The target was a bacterial protein, the chemotaxis response regulator protein-glutamate methylesterase of a group 2 operon, or possibly one domain of it.

Target sequence: MADPIKVVLIEDSAVALEIMKRLLDSAPEVEVVGTAQDGEQGLAVIAQTQPDVICTDLQMPKMDGLAFTKKVMSDFPRPILVVSNAVHPGNDVDNIFNLMSAGALDFFPKPTSGSATDYEKLKTALITKIKVLADKAK

Starting binder sequence: MEEIDEKRLRRIARRIFKKYGLPEYFPKYLKKFMKSPRGKKFLRFFLRMYDPEVSDFYDNIFIAMLTKFVEDNQ

Backbone model:
């Protein structure tokens, strides 16, 4: 049996972070090896834990997602999955394109975005994306 | 860099156009978008990330990107 995929979660909301961590902890394929509530703390946790995959929020205190993504890809390149609320026209379009160009590999809806009836589908889809991202890093 | 699977893209786009009732001129702009440098980069990425199990999220990303392109090129 292969070792679980090491994941770092970066999420500024303590409640959302707890929800995300519980979701990932319920899956034997992954292991949350660190958490952070802003980009600067995230970079430190990544350096300490050396994860296989990084799950980050689109908007973070102290360091925006674009700056964070660029720093990760410069210092410790790992697959980055951006977990986001619903996409809105306007500024979100440019943010998505810029994150994609900076090296973010995928985007996924945040489980706390209000679709409780689809929780099990979101869990399965999220775990699948993490597995695919970890495999691409090899 | 992966090449765009145009057959799959057109199939997904037709479903989105019908599902959301987008204006009849959107397919023409998709064709232009597919030829543009930014369009090619986005559409390769879009096809890689698209997951029908959470299709509403990805449909909305596609609509937002294409709508922006339409607005910029009218």
């Amino acid at each position: 049996m292969a070792d679980p995929i090491k994941v770092v979660l970066i999420e500024d909301s303590a409640v959302a972070l707890e929800i995300m961590k519980r979701l990932l902890d319920s899956a034997p394929e992954v292991e949350v090896v660190g958490t952070a509530q802003d980009g600067e703390q995230g970079l430190a946790v990544i350096a300490q834990t050396q994860p296989d995959v990084i799950c980050t929020d689109l908007q973070m205190p102290k360091m925006d997602g674009l700056a964070f993504t660029k720093k990760v890809m410069s210092d410790f390149p790992r697959p980055i999955l951006v977990v986001s609320n619903a996409v809105h026209p306007g500024n979100d379009v440019d943010n998505i394109f810029n994150l994609m160009s900076a090296g973010a590999l995928d985007f996924f809806p945040k489980p706390t975005s209000g679709s409780a009836t689809d929780y099990e589908k979101l869990k399965t889809a999220l775990i699948t994306k993490i597995k695919v991202l970890a495999d691409k890093a090899k | 860099m992966e090449e765009i699977d145009e057959k799959r893209l057109r199939r997904i786009a037709r479903r989105i156009f019908k599902k959301y009732g987008l204006p009849e001129y959107f397919p023409k702009y998709l064709k232009k978008f597919m030829k543009s440098p930014r369009g090619k980069k986005f559409l390769r990425f879009f096809l890689r990330m698209y997951d029908p199990e959470v299709s509403d999220f990805y449909d909305n990303i596609f609509i937002a990107m294409l709508t922006k392109f339409v607005e910029d090129n009218q």

The site spanned a target helix bearing Val93, Phe97 and Met100, the loop around Val87, and a strand running through Phe107 to Pro109, with Lys129 and Lys136 alongside. The starting binder met this largely hydrophobic surface with its third and fourth helices and the loop between them. Residues numbered up to 74 below are the binder's, and higher numbers are the target's.

Nothing was measured in the lab: the structures were computed, and each effect was judged by a model's prediction of the interface. Each design applied a few swaps to the baseline, the best binder up to that point.

The first design swapped Phe42 to Ser, Phe45 to Ala and Met49 to Leu, and predicted binding was reduced. Phe45 had covered the target's Met100, Ala104, Leu105 and Phe107, with Met49 also against Phe107 and Phe42 just grazing Met100. The variant could not be placed reliably on the target. Removing two aromatic rings probably left too little nonpolar surface on the third helix.

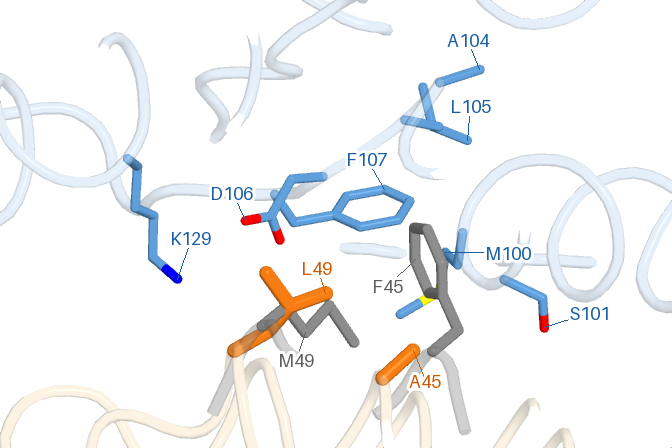
Phe45 to Ala and Met49 to Leu near the target's Met100, Phe107 and Lys129, with old side chains gray, new ones orange and target residues blue. Each close-up shows one of several predicted models, with close polar atoms joined by dashes; a bond that most other predictions lack is treated as absent in the text.

Swapping Phe45 to Val, Glu53 to Ser and Met65 to Phe was predicted to destabilize the complex, and left its arrangement uncertain. Valine offered less reach than the ring at 45, while phenylalanine may have crowded the target's Val93 and Phe97, where flexible Met65 had rested. Glu53 had only brushed Lys121.

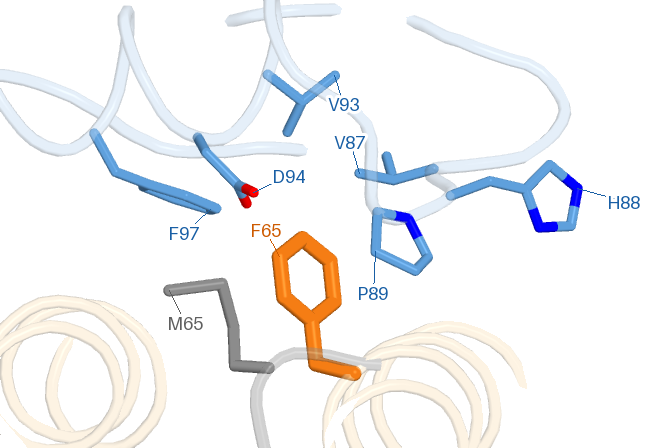
Met65 to Phe near the target's Val93, Asp94 and Phe97.

With Met49 to Tyr, Tyr58 to Gln and Ile61 to Val, predicted binding was reduced, and no dependable binding position emerged. Met49 had leaned on the target's Phe107, Tyr58 had hydrogen-bonded to that residue's backbone, and Ile61 had touched Val87 and Ile96. Added bulk at 49 or shorter reach at the others could have spoiled the fit. The starting binder remained the baseline.

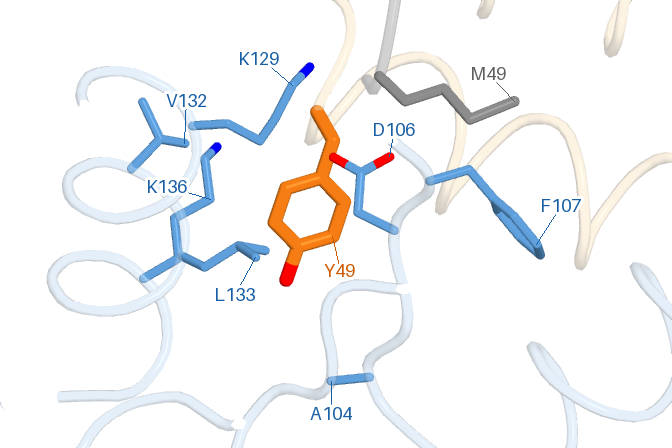
Met49 to Tyr near the target's Asp106, Phe107 and Lys129.

The next design swapped Lys41 to Phe, Val54 to Ile and Lys68 to Arg, and predicted binding was greatly improved. Phe41 lay against the target's Met100 and Ser101, replacing a charge beside a greasy patch. Ile54 extended valine's contact with Pro109 to Phe108 and Ala125. Arg68 kept lysine's contact with Val93, adding hydrogen bonds to the backbone of Pro89 and Gly90 and a salt bridge with Asp94. Nearby, Phe42 settled onto Phe97 and Met100, though Arg48 lost a hydrogen bond to Leu105. Any of the swaps could have contributed, and all three entered the baseline.

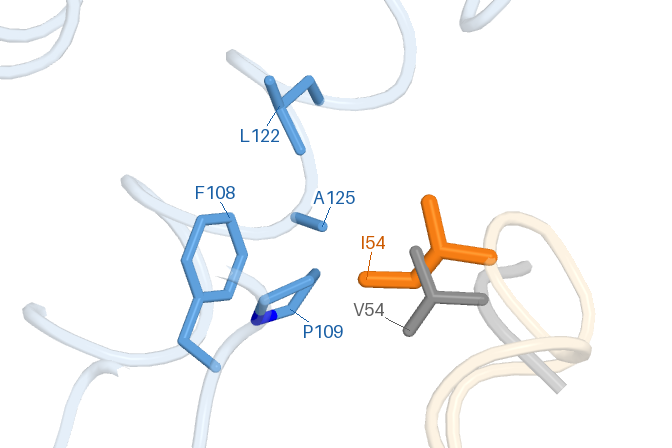
Val54 to Ile near the target's Phe108, Pro109 and Ala125.

Arg38 to Pro, Phe42 to Tyr and Phe57 to Arg were together predicted to destabilize the complex severely, leaving no trustworthy placement. Arg38 and Phe42 had both contacted the target's Phe97, and Phe57 had nestled against Ser84, Phe107, Phe108 and Pro109. Proline could have disrupted the helix, and the other swaps brought a hydroxyl and a charge onto mostly nonpolar surfaces.

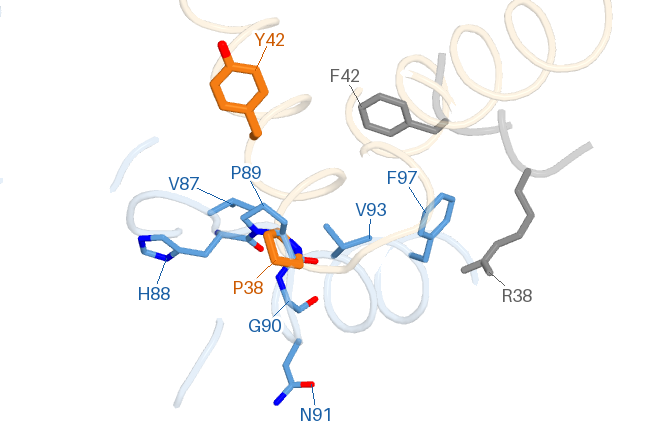
Phe42 to Tyr and Arg38 to Pro near the target's Val93 and Phe97, with the variant laid onto the earlier design's pose.

Swapping Phe41 to Tyr, Ile54 to Val and Ala64 to Lys sharply reduced predicted binding, and the model could not settle on an arrangement. Ala64 had sat against the target's Val87, perhaps with little room for lysine. Tyr41 added polarity where phenylalanine had met Met100, and Val54 restored the shorter side chain that had reached only Pro109.

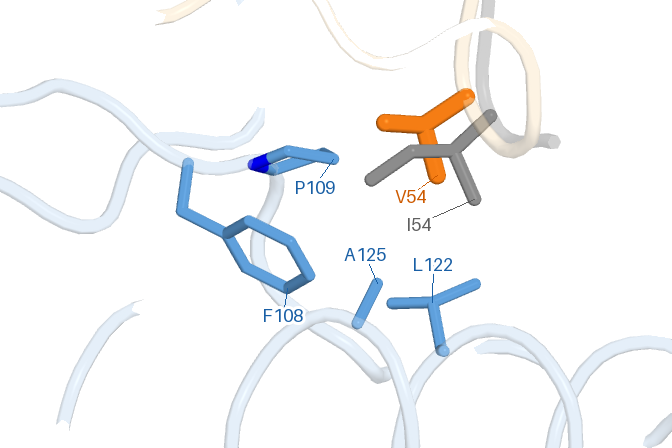
Ile54 to Val near the target's Phe108, Pro109 and Ala125.

After Asn60 to His, Met65 to Lys and Thr67 to Asp, predicted binding was much reduced. His60 lost asparagine's hydrogen bond to the backbone of the target's Val87. Lys65 kept Val93 but gave up Ile96 and Phe97, and Asp67 no longer held Pro89. Arg68 also lost its bond to Gly90. The fourth helix seemed to have loosened, plausibly because charges now faced nonpolar residues.

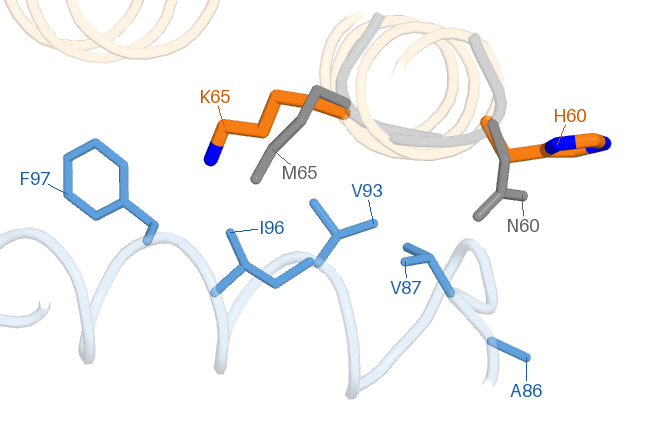
Met65 to Lys and Asn60 to His near the target's Val87, Val93 and Phe97.

A design with Phe42 to His, Ile54 to Glu and Ala64 to Leu was predicted to destabilize the complex strongly. No reliable structure of the complex resulted. Histidine and glutamate were more polar than the residues that had covered the target's Phe97 and Phe108, respectively, and leucine may have been too large beside Val87.

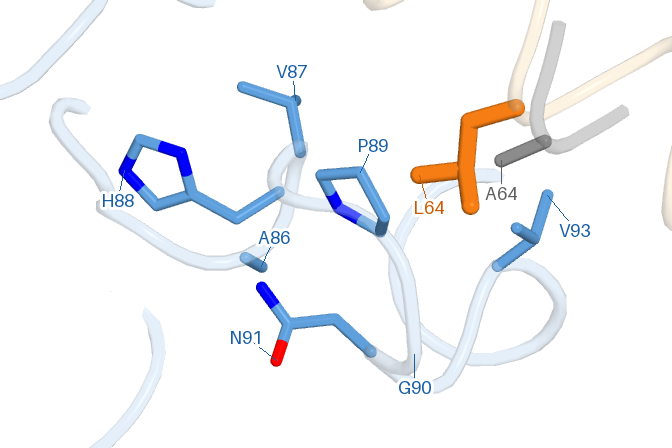
Ala64 to Leu near the target's Val87, His88 and Pro89.

Phe45 to Val and Glu71 to Leu reduced predicted binding. Val45 still reached the target's Met100 but lost the whole stretch from Ala104 to Phe107. Elsewhere, Ile54 let go of Ala125 and Arg48 regained its bond to Leu105. Position 71 made no lasting contact in either form, so the missing ring at 45 was the likelier cause.

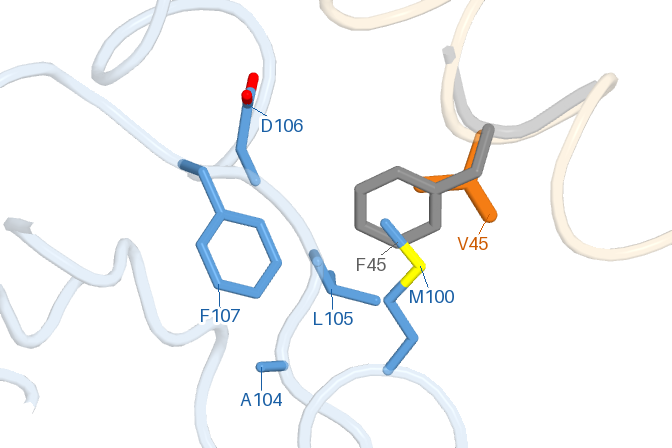
Phe45 to Val near the target's Met100, Leu105 and Phe107.

Swapping Tyr25 to Glu, Pro27 to Ala and Met34 to Lys was predicted to stabilize the complex. All three sat on the binder's second helix, without persistent target contact before or after, and Asn60 even lost some packing against Val87. The contacts did not explain the gain, although a better-formed helix was one possibility. This design became the baseline.

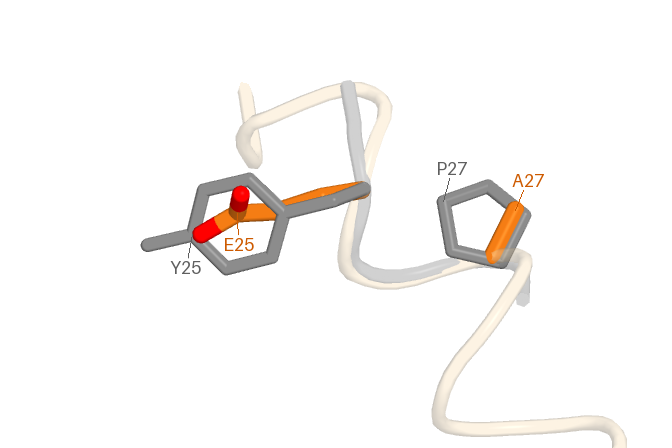
Tyr25 to Glu and Pro27 to Ala, with no target residue close enough to be drawn.

With Arg38 to Ile, Arg48 to Tyr and Glu71 to Gly, predicted binding was greatly reduced. Ile38 still touched the target's Phe97, while Gly71 lost a faint contact with Pro89. Tyr48 rested against Asp106 and Lys136, removing a positive charge near that lysine but also arginine's hydrogen bond to the Leu105 backbone. Binder residues Phe41, Phe42 and Phe45 each lost a partner despite some new packing, suggesting that the third helix had shifted.

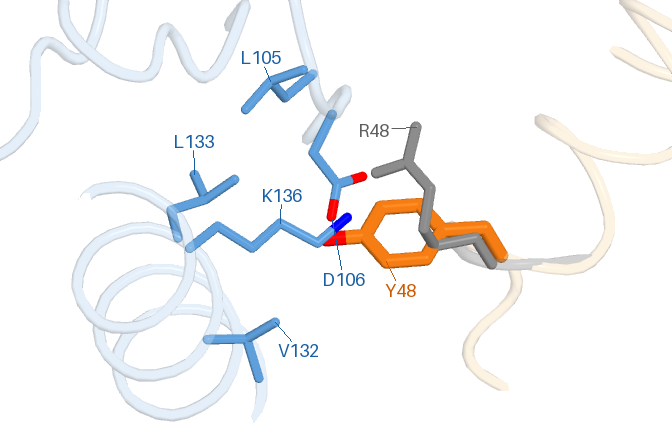
Arg48 to Tyr near the target's Leu105, Asp106 and Lys136.

Asn60 to Ile and Ala64 to Phe were predicted to destabilize the complex substantially. Phe64 spread beyond the target's Val87 onto His88, Pro89 and Val93, but Ile60 could not keep the hydrogen bond to Val87. Tyr58 lost a bond to Lys129, Phe42 left Phe97, and Thr67 left Pro89. The larger ring may have gained its contacts by displacing the binder.

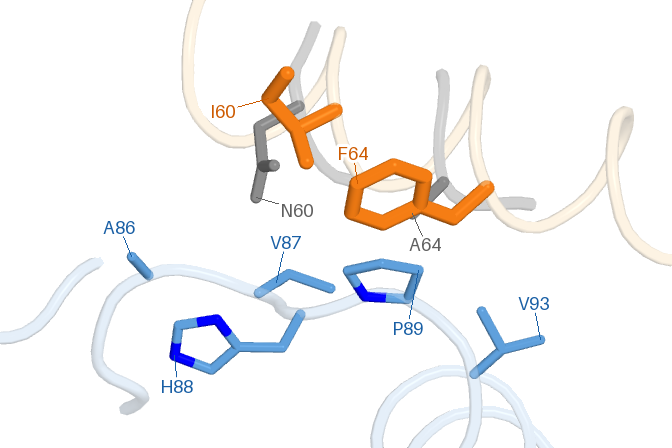
Ala64 to Phe and Asn60 to Ile near the target's Val87, Pro89 and Val93.

Swapping Phe45 to Tyr and Met49 to Gln reduced predicted binding steeply and left the binder's position unresolved. Both old side chains had lain against the target's Phe107. The replacements were similar in size but more polar, so the cost may have come from burying hydrogen-bonding groups without partners.

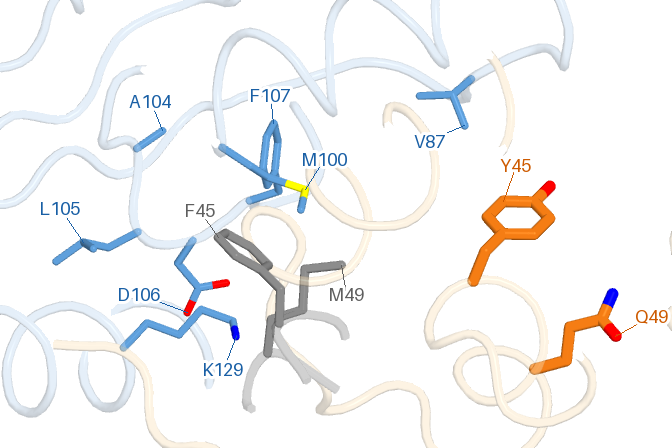
Phe45 to Tyr and Met49 to Gln near the target's Met100 and Phe107, with the variant laid onto the earlier design's pose.

For Phe42 to Tyr, Asp51 to Tyr and Asn60 to Arg, predicted binding was far lower, with no convincing complex. Asp51 had only skimmed the target's Ala125. The likelier problems were a hydroxyl where Phe42 had met Phe97 and Met100, and a long arginine where compact Asn60 had bonded to the Val87 backbone.

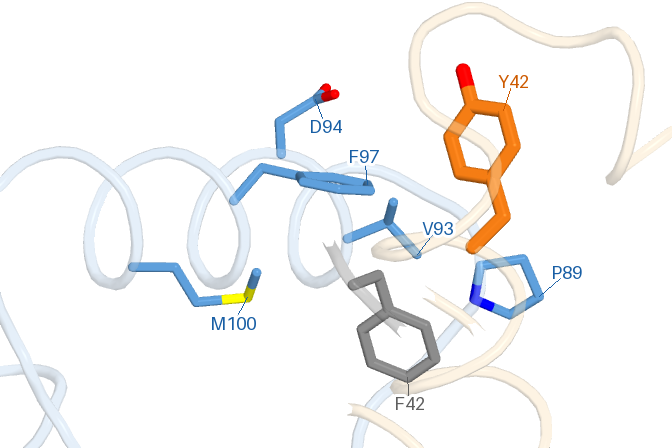
Phe42 to Tyr near the target's Phe97 and Met100, with the variant laid onto the earlier design's pose.

The next design swapped Glu53 to Ser and Met65 to Val, and predicted binding was improved. Ser53 stayed peripheral, grazing the target's Lys121 and Ala125. Val65 gave up Ile96 but kept Val93 and Phe97, while Phe41 gained Phe97 and Ala64 gained Pro89. A compact nonpolar residue at 65 may have let the helices sit closer, though its effect was not isolated. Both swaps joined the baseline.

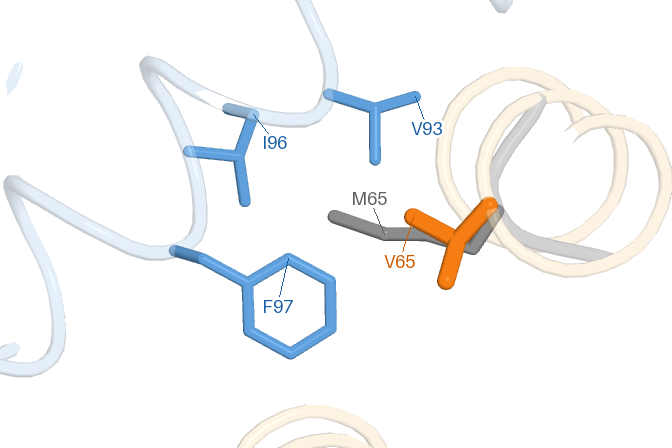
Met65 to Val near the target's Val93, Ile96 and Phe97.

Gly21 to Lys, Met49 to Ile and Arg68 to Lys left predicted binding essentially unchanged. Position 21 stayed off the interface. Ile49 traded the target's Phe107 for Asp106 and kept its backbone hydrogen bond to Lys129. Lys68 retained only Val93, losing arginine's hydrogen bonds and salt bridge, but Arg38 now paired with Asp94 and may have compensated. The baseline was kept.

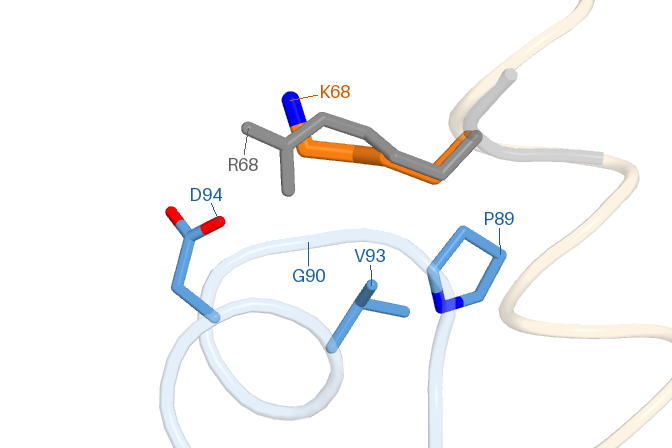
Arg68 to Lys near the target's Pro89, Gly90, Val93 and Asp94.

Swapping Phe42 to Lys and Ile61 to Val was predicted to destabilize the complex greatly, and the binder could not be located with confidence. Lysine replaced a ring against the target's Phe97 and Met100 with a charge, probably a poor match, while valine shortened a side chain that had met Val87.

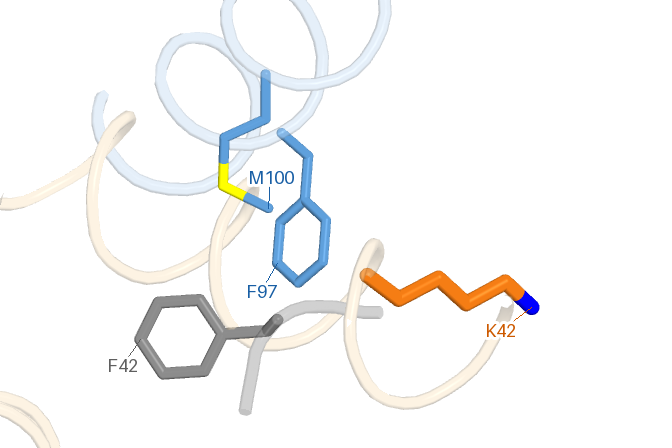
Phe42 to Lys near the target's Phe97 and Met100, with the variant laid onto the earlier design's pose.

With Arg38 to Asp, Phe45 to Met and Arg48 to Gln, predicted binding was heavily reduced and the arrangement was again uncertain. Aspartate lacked the long chain that had rested on the target's Phe97, methionine lacked the flat face that had spanned Met100 to Phe107, and glutamine may have been too short to bond to Leu105.

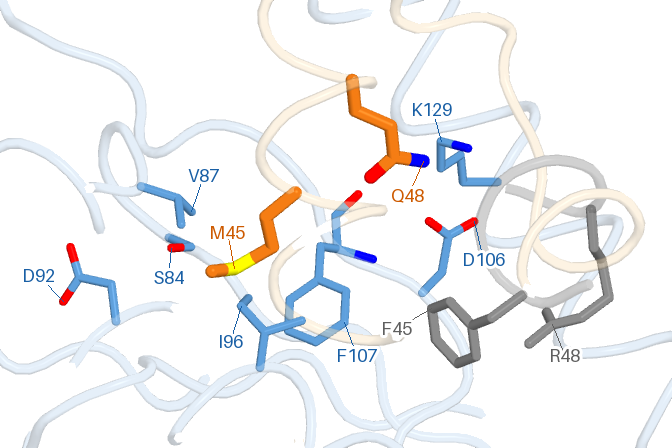
Phe45 to Met and Arg48 to Gln near the target's Asp106, Phe107 and Lys129, with the variant laid onto the earlier design's pose.

Phe33 to Leu, Asn60 to His and Ile61 to Ala greatly reduced predicted binding, yielding no reliable placement. Phe33 had made only glancing contact with the target's Phe97. Asn60 and Ile61 had both held Val87, so changing them together probably weakened the grip on that loop.

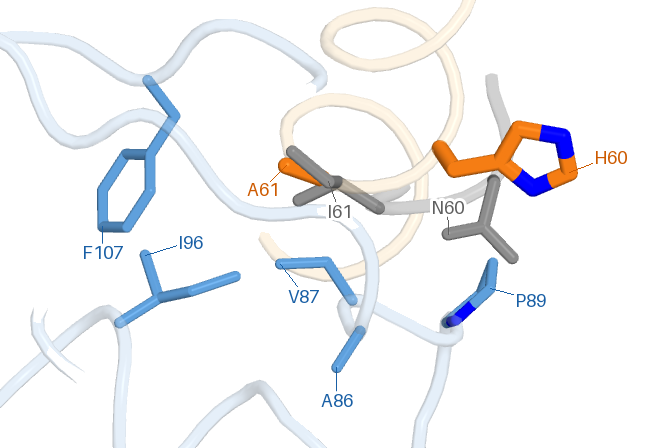
Asn60 to His and Ile61 to Ala near the target's Ala86, Val87 and Ile96.

The best binder overall was the baseline reached with Glu53 to Ser and Met65 to Val. It also carried Glu25, Ala27, Lys34, Phe41, Ile54 and Arg68. Its interface was modelled with confidence, and predicted binding was greatly improved over the start.

Final binder sequence: MEEIDEKRLRRIARRIFKKYGLPEEFAKYLKKFKKSPRGKFFLRFFLRMYDPSISDFYDNIFIAVLTRFVEDNQ

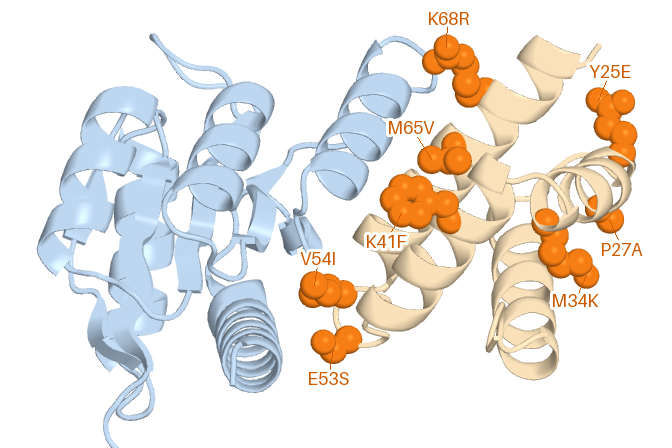
The whole final complex, with the target pale blue, the binder pale orange and side chains that differ from the start shown as orange spheres.

For this target, the predictions favored broad nonpolar cover with hydrogen bonds at its edges, though grouped swaps made single-position preferences tentative. Binder phenylalanines at 41, 42 and 45 covered the surface from the target's Phe97 and Met100 to Phe107, and Phe57 and Ile54 met Phe108 and Pro109. Position 49 suited methionine and appeared to tolerate isoleucine. Along the target's Val87 loop and Val93, the favored residues were aliphatic: Ile61, small Ala64 and compact Val65.

The favored polar residues reached the target's backbone: Arg48 at Leu105, Tyr58 at Phe107, Asn60 at Val87, and Arg68 at Pro89 and Gly90. Arg68 also paired with Asp94, but lysine there was tolerated in a design where Arg38 took over that pairing. The predictions argued against shrinking 45 or 61, enlarging 64, replacing Asn60, or putting polar or charged groups on the hydrophobic face, where even tyrosine for phenylalanine appeared only in designs with reduced predicted binding.